# Mutating a helical minibinder against MopB

The target is the molybdenum-pterin-binding protein MopB, or possibly one domain of it. The site spans neighbouring helices, a short strand and a glycine-rich loop.

Target sequence: MKPTLHVSPLEARTRFRIQVKHAVAIGPGKADVLQGIAETGSIAEAGRRLGMSYQRVWSLVQAMNRDFVEPLVTKQRGGSHGGGAELTPLGRRVLALYRDVEARAAAAVEAPLRELLTLIREDAGLDTDDEANDEPGEGAPGSSS

Starting 89-residue minibinder: SLSLEEVEELFEEAKRQDGNLSPVEIAATLFSLYALAGEWDLAGKENAFVESKLSRSEIDELNNSIMARFPDIFEPLLEAEAAAGAESD

Co-folded model of the target and the binder:
Amino acid sequence: MKPTLHVSPLEARTRFRIQVKHAVAIGPGKADVLQGIAETGSIAEAGRRLGMSYQRVWSLVQAMNRDFVEPLVTKQRGGSHGGGAELTPLGRRVLALYRDVEARAAAAVEAPLRELLTLIREDAGLDTDDEANDEPGEGAPGSSS
Amino acid sequence: SLSLEEVEELFEEAKRQDGNLSPVEIAATLFSLYALAGEWDLAGKENAFVESKLSRSEIDELNNSIMARFPDIFEPLLEAEAAAGAESD
Repeated sequence: MKPTLHVSPLEARTRFRIQVKHAVAIGPGKADVLQGIAETGSIAEAGRRLGMSYQRVWSLVQAMNRDFVEPLVTKQRGGSHGGGAELTPLGRRVLALYRDVEARAAAAVEAPLRELLTLIREDAGLDTDDEANDEPGEGAPGSSS
Repeated sequence: SLSLEEVEELFEEAKRQDGNLSPVEIAATLFSLYALAGEWDLAGKENAFVESKLSRSEIDELNNSIMARFPDIFEPLLEAEAAAGAESD
């Protein structure tokens, strides 16, 4: 039942979470929320792009606003007084710093991670036989396809 | 542009549609209205009450339930918030 030999490339990801005591002050999800708000000006639209409910995005925002020395997200001035959201200057700085951490960490581990991937059998974790009938799912940000 | 007066009117409309809201459901409804109106301090106060009673997953379920019970109120507000944010391009 193997219609074709389909060799999917192994995928490896590194995810960095910055914790204070037992709480995650910022990680990939919170950073993605900041970015979505910066790009759209809207908690609801950021949530739709990320597959998160409005309340979930709002909750992550309030956690960040509580955990950092100043708020990271505030209501958008002008326009619709009740509608939008925007990053504060600290929010933009935190996002930039987190993305820099992400990029540096990914670069630092790239070579050993690449070697590690050559040591993992391509059929490891196989259950679907194979077909990688991947949806091109991807929480892909707007840059994928 | 949802003013506090409009929040109060929408909350009274929600109560007319379903008047059996418990105290935590009242707080969750007001949280959603205040948050969509951009009244984050008031929203945070209501959310703090809800958080004192429920776990995070219970809060997510409650807010989804509130929005499903009053779609005439919440669906348009969510669409308006999204449109207002996207318009600044």

At the start, binder Phe31, Ala35, Leu36 and Ala43 gather around target Tyr54 and Trp58, while binder Trp40 lies between the target's helices and strand. Binder helix 4 faces target Gln55 and Arg56, and binder Glu81 reaches target Ser42 from helix 5.

All structures and effects on binding are computed rather than measured, and may be mistaken. Each step mutates the best design so far and is compared with it.

## Step 1: p.Gly44Met

With p.Gly44Met the design ranks better, and the mutation is kept. Glycine in helix 3 only grazes target Trp58, whereas methionine rests against it, plausibly burying more of the ring. Binder Ser32 also gains a hydrogen bond to target Gln55, although binder Trp40 and Asn47 lose some packing.

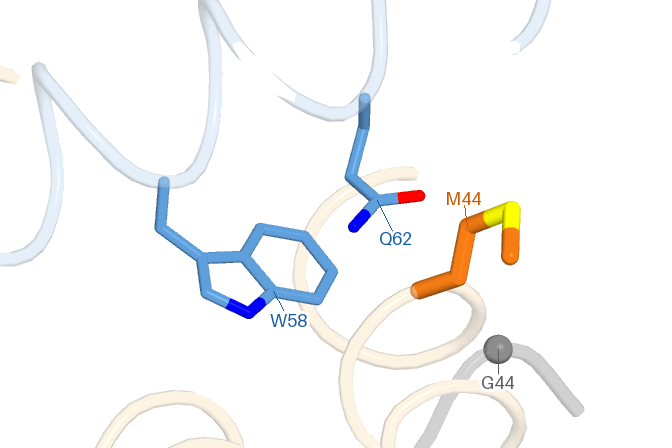
Binder p.Gly44Met near target Trp58 and Gln62, with the old residue gray, the new one orange and target residues blue. Each close-up shows one of several predicted models, with close polar atoms joined by dashes; some don't hold up in repeat predictions, and the text doesn't count them.

## Step 2: p.Leu78Met, p.Ala84Glu, p.Gly85Ala, p.Ser88Glu

Predicted affinity decreases sharply with these helix 5 mutations, which are dropped. Binder Met78 still meets target Tyr54, Glu84 leans on target His81, and Ala85 on target Gly41 and Ser42. However, the hydrogen bonds from binder Ser88 to target Gln76 and from the binder's Ala35 backbone to target Tyr54 disappear. The added packing may not repay those losses.

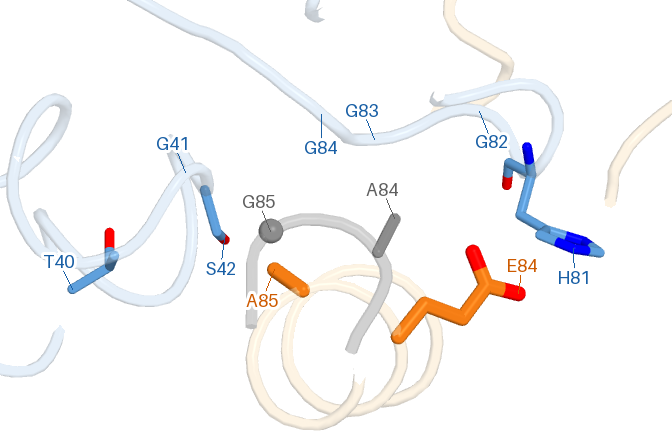
Binder p.Gly85Ala and p.Ala84Glu beside target Gly41, Ser42 and His81.

## Step 3: p.Phe31His, p.Gly38Trp, p.Asn63Gln, p.Glu81Tyr

This combination ranks far worse and is discarded. It has no reliable placement, so only the old contacts offer clues. Binder Phe31 covered target Gln55 and Trp58, the Gly38 backbone bonded to target Lys75, and Asn63 touched target Gln55. Binder Glu81 hydrogen-bonded to target Ser42 and the backbone of Ile43 and Ala44. A carboxylate suits those exposed amides at the start of a helix, and tyrosine probably cannot replace it.

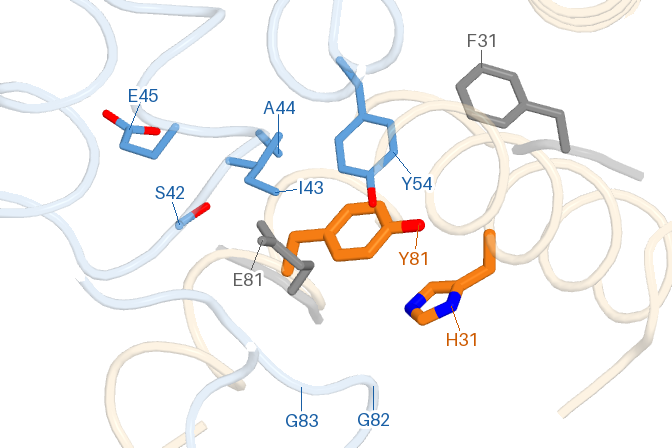
Binder p.Glu81Tyr and p.Phe31His overlaid on the earlier pose, with target Ser42, Ile43, Ala44 and Tyr54.

## Step 4: p.Arg56Thr, p.Glu81Ile

The modelled interface deteriorates greatly, leaving no dependable pose, and neither mutation stays. Threonine removes a positive charge near target Arg56, which ought to help. Isoleucine, though, cannot make the side-chain hydrogen bonds of binder Glu81, making it the likelier cause.

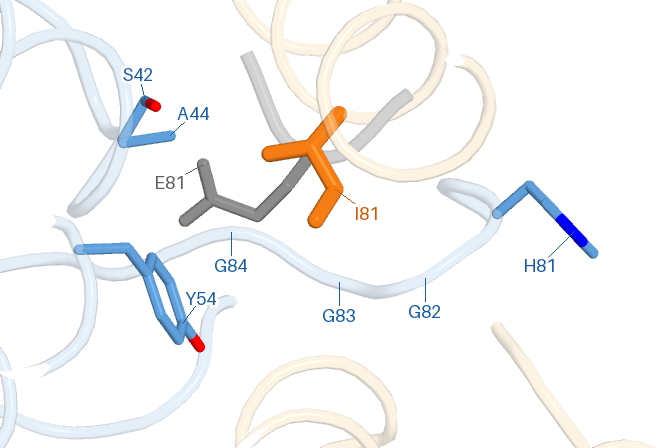
Binder p.Glu81Ile placed on the earlier pose near target Ser42, Ala44 and Gly83.

## Step 5: p.Trp40Phe, p.Ala43Ser

These helix 3 mutations rank far worse and are set aside. Binder Trp40 spanned target Ile43, Trp58, Thr74 and Lys75, while binder Ala43 sat against target Trp58. The variant's position is uncertain, but a smaller ring may underfill that space, and a hydroxyl may be costly to bury.

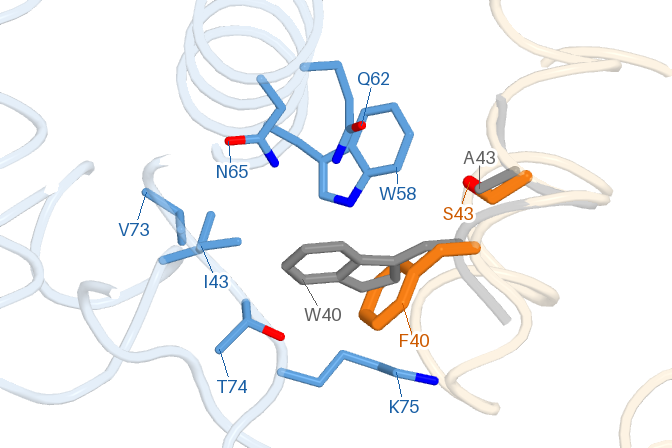
Binder p.Trp40Phe and p.Ala43Ser on the earlier pose, among target Ile43, Trp58, Thr74 and Lys75.

## Step 6: p.Ala35Asp, p.Met44Asp

A large decrease in predicted affinity rules out this pair. Binder Ala35 nestled against target Tyr54 and Trp58, and binder Met44 against the same tryptophan. No convincing complex emerges, presumably because aspartate would have to shed water to lie on this aromatic surface.

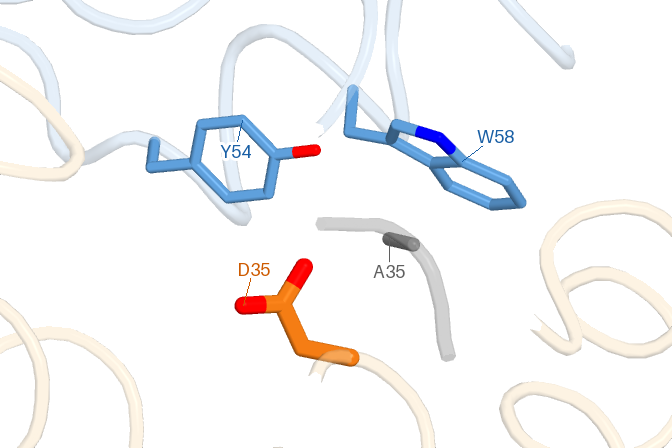
Binder p.Ala35Asp superimposed on the earlier pose beside target Tyr54 and Trp58.

## Step 7: p.Met44Gly, p.Arg56Gln, p.Ile59Thr, p.Asn63Ser

The modelled interface improves, and all four mutations carry forward, undoing step 1. In helix 4, Gln56 removes the like-charge pairing with target Arg56, while Thr59 and Ser63 lie against target Gln55. New hydrogen bonds join binder Asn47 to target Gln55 and binder Asp60 to target Ser53. Less repulsion and a closer polar fit may together outweigh the lost methionine packing.

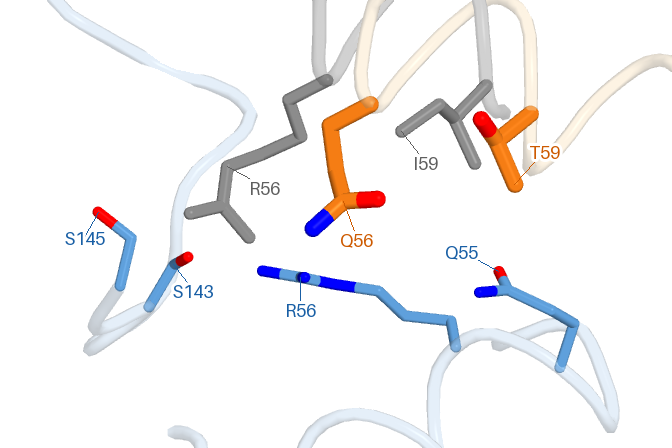
Binder p.Arg56Gln and p.Ile59Thr facing target Gln55 and Arg56.

## Step 8: p.Ala35Ile, p.Ala82Glu

The design ranks far worse with this pair, which is dropped, and it cannot be placed with confidence. Branched isoleucine probably crowds target Tyr54 and Trp58, where alanine fitted. Binder position 82 only skimmed target Ser42 and Glu45, but a glutamate there could add repulsion.

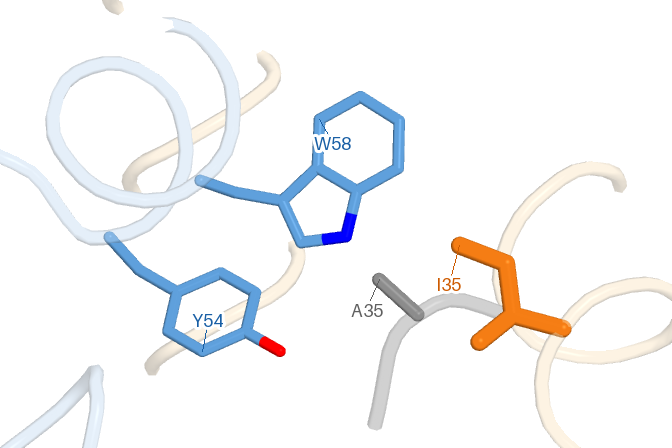
Binder p.Ala35Ile laid onto the earlier pose with target Tyr54 and Trp58.

## Step 9: p.Asn47Thr

Predicted affinity decreases with p.Asn47Thr, so asparagine stays. Threonine keeps helix 3 in contact with target Trp58 but loses the hydrogen bond to target Gln55, suggesting that the amide's reach matters. The bond between binder Asp60 and target Ser53 also goes.

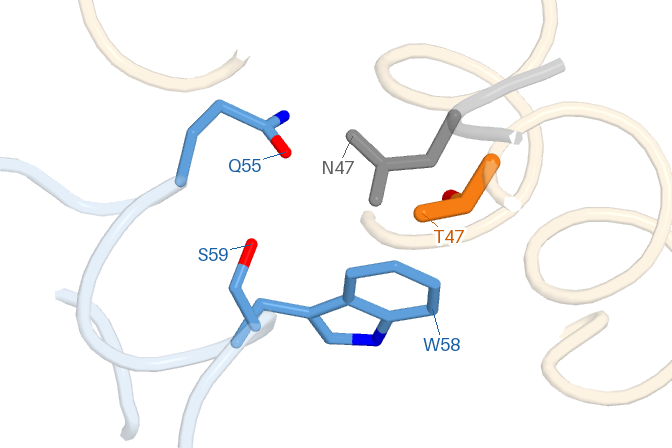
Binder p.Asn47Thr near target Gln55, Trp58 and Ser59.

## Step 10: p.Glu51Val, p.Ser88Ala

This variant ranks about the same and is not adopted. Valine in helix 3 gives up a hydrogen bond to target Gln55, while Ala88 in helix 5 settles against target Gln76. The effects may be small, or may cancel.

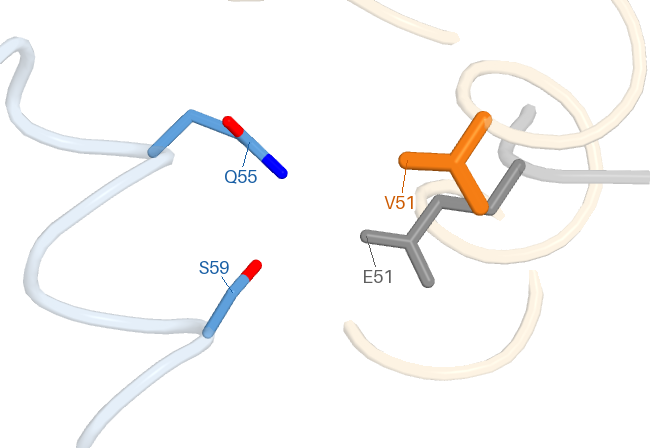
Binder p.Glu51Val beside target Gln55 and Ser59.

## Step 11: p.Leu2Gly, p.Glu81Ile

Here predicted affinity decreases steeply, no trustworthy pose remains, and both mutations are rejected. Binder Leu2 had no lasting contact with the target. As in step 4, suspicion falls on losing the glutamate's hydrogen bonds to target Ser42, Ile43 and Ala44, although p.Glu81Ile is not tested alone.

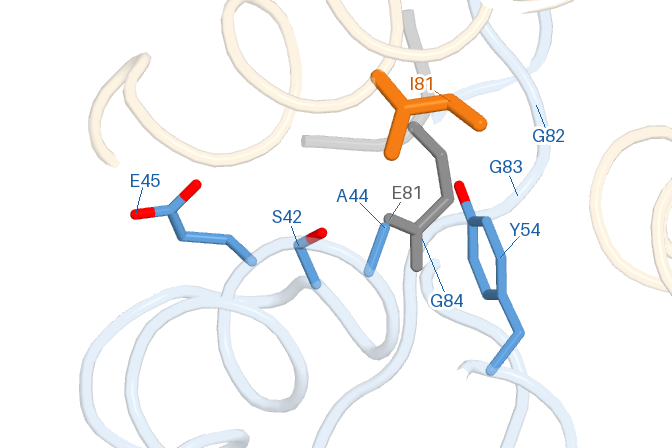
Binder p.Glu81Ile with target Ser42, Ala44 and Gly83.

## Step 12: p.Leu36Phe, p.Gly85Glu

The modelled interface deteriorates, and the pair is left behind. Binder Phe36 retains contact with target Tyr54, and binder Glu85 reaches target Thr40. However, binder Ala35 parts from target Trp58, Trp40 from target Val73, and Gly38 loses its backbone bond to target Lys75. The extra bulk may shift the binder.

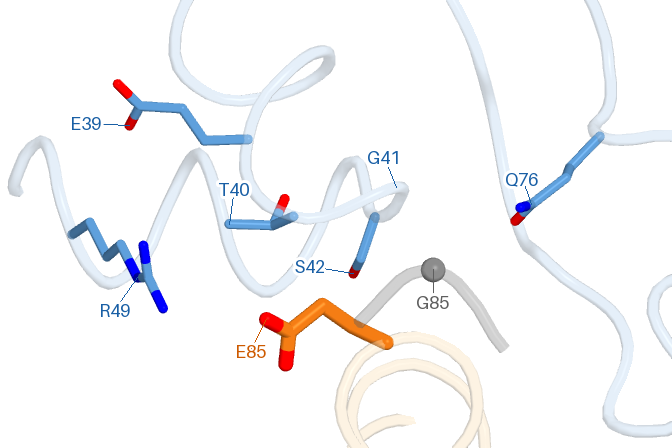
Binder p.Gly85Glu near target Glu39, Thr40 and Gly41.

## Step 13: p.Ala28Met, p.Leu78Met

Together these methionines rank better and join the best design so far. In helix 2, Met28 reaches target Gln55, where alanine made no stable contact. Binder position 78 trades target Tyr54 for Ala44, and binder Ser63 now bonds to the backbone of target Gln55. Long, flexible side chains may fill out the interface edges, but their contributions cannot be separated, and Met78 also appears in the far worse variant of step 2.

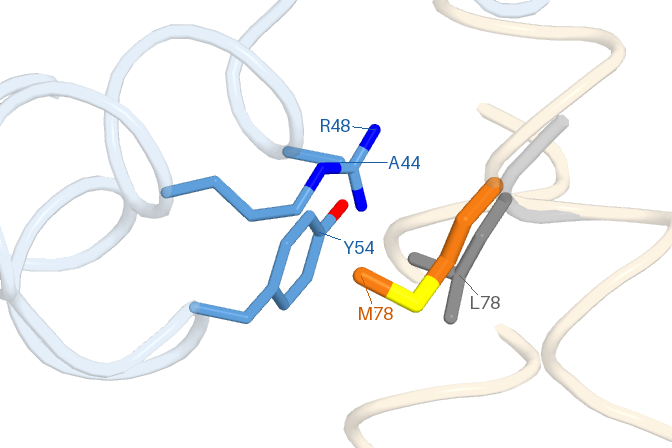
Binder p.Leu78Met among target Ala44, Arg48 and Tyr54.

## Step 14: p.Asp60Leu, p.Glu87Arg

Predicted affinity decreases, and neither mutation is retained. Binder Asp60 made a hydrogen bond to target Ser53 and a salt bridge with target Arg56, whereas leucine merely rests against that arginine. Binder position 87 has no consistent contact in either form, so the lost polar pairing is the likelier explanation.

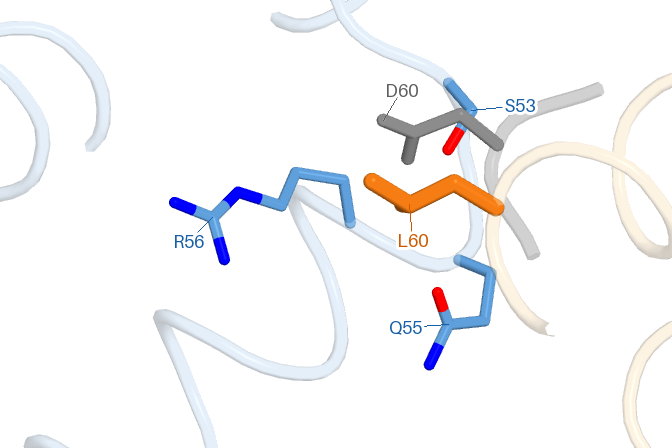
Binder p.Asp60Leu facing target Ser53, Gln55 and Arg56.

## Step 15: p.Glu81Asn, p.Ala84Thr

Predicted affinity is essentially unchanged, so the best design so far stands. Asparagine gives up the bonds to target Ser42, Ile43 and Ala44 but finds the backbone of target Gly83, while binder Thr84 just brushes target Gln76. The binder's Leu36 backbone also gains a bond to target Tyr54. These replacements may compensate, so glutamate does not seem indispensable.

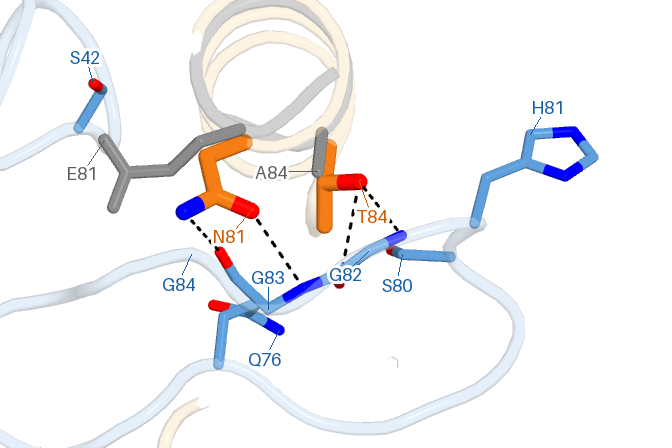
Binder p.Glu81Asn and p.Ala84Thr near target Ser42, Gln76 and Gly83.

## Step 16: p.Thr59Lys, p.Ser63His, p.Ala80Thr, p.Ala84Ser

This set ranks worse and is not kept. Binder His63 spreads over target Ser53, Tyr54 and Gln55 but lacks serine's bond to the target backbone, and binder Glu51 loses its bond to target Gln55. Binder Lys59 still touches that glutamine, while Thr80 and Ser84 meet target His81. Larger helix 4 side chains may disturb the polar fit, though no single cause is isolated.

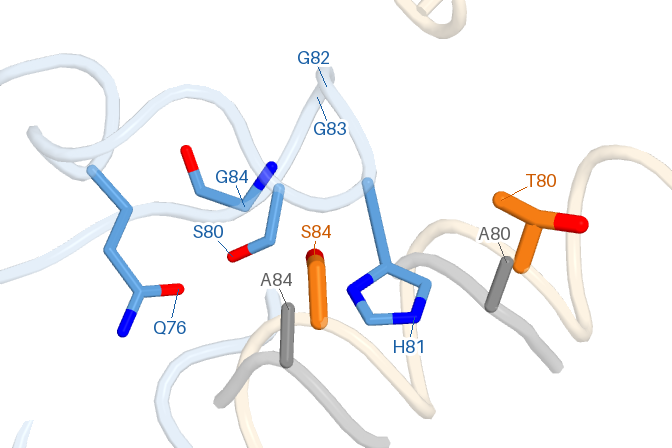
Binder p.Ala84Ser and p.Ala80Thr beside target Gln76 and His81.

## The resulting design

The best design is that of step 13, which ranks far better than the start and has a confidently predicted interface. It carries p.Ala28Met, p.Arg56Gln, p.Ile59Thr, p.Asn63Ser and p.Leu78Met.

Final sequence: SLSLEEVEELFEEAKRQDGNLSPVEIAMTLFSLYALAGEWDLAGKENAFVESKLSQSETDELSNSIMARFPDIFEPLMEAEAAAGAESD

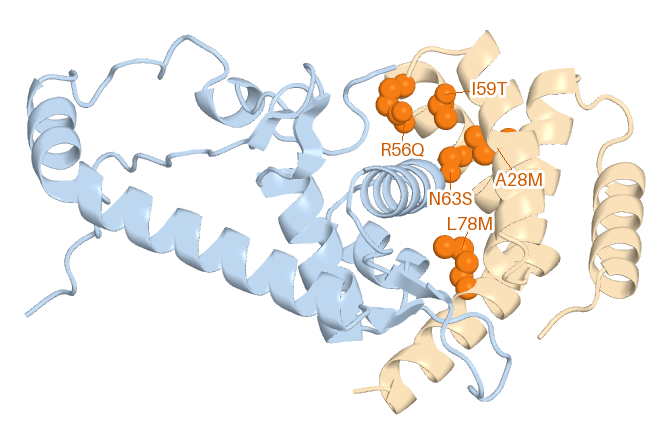
The whole final complex, with the target pale blue, the binder pale orange and side chains that differ from the start as orange spheres.

## What MopB wants from a binder

The predictions favor a snug nonpolar surface around target Tyr54 and Trp58, formed by binder Phe31, Leu36 and Trp40 with small alanines at 35 and 43. Methionines at binder positions 28 and 78 are favored as a pair at its edges.

Around target Ser53, Gln55 and Arg56, they favor polar partners on the binder: Asn47, a neutral Gln56, compact Thr59 and Ser63, and a negative Asp60. Binder position 81 appears to need a side chain that hydrogen-bonds to the target backbone, as glutamate does and asparagine can alongside Thr84.

They argue against isoleucine or tyrosine at binder position 81, charge or bulk at 35, a smaller ring at 40, and positive charge facing target Arg56. Most of these lessons are inferred from combined mutations, and the preference for asparagine over threonine at 47 has the most direct support.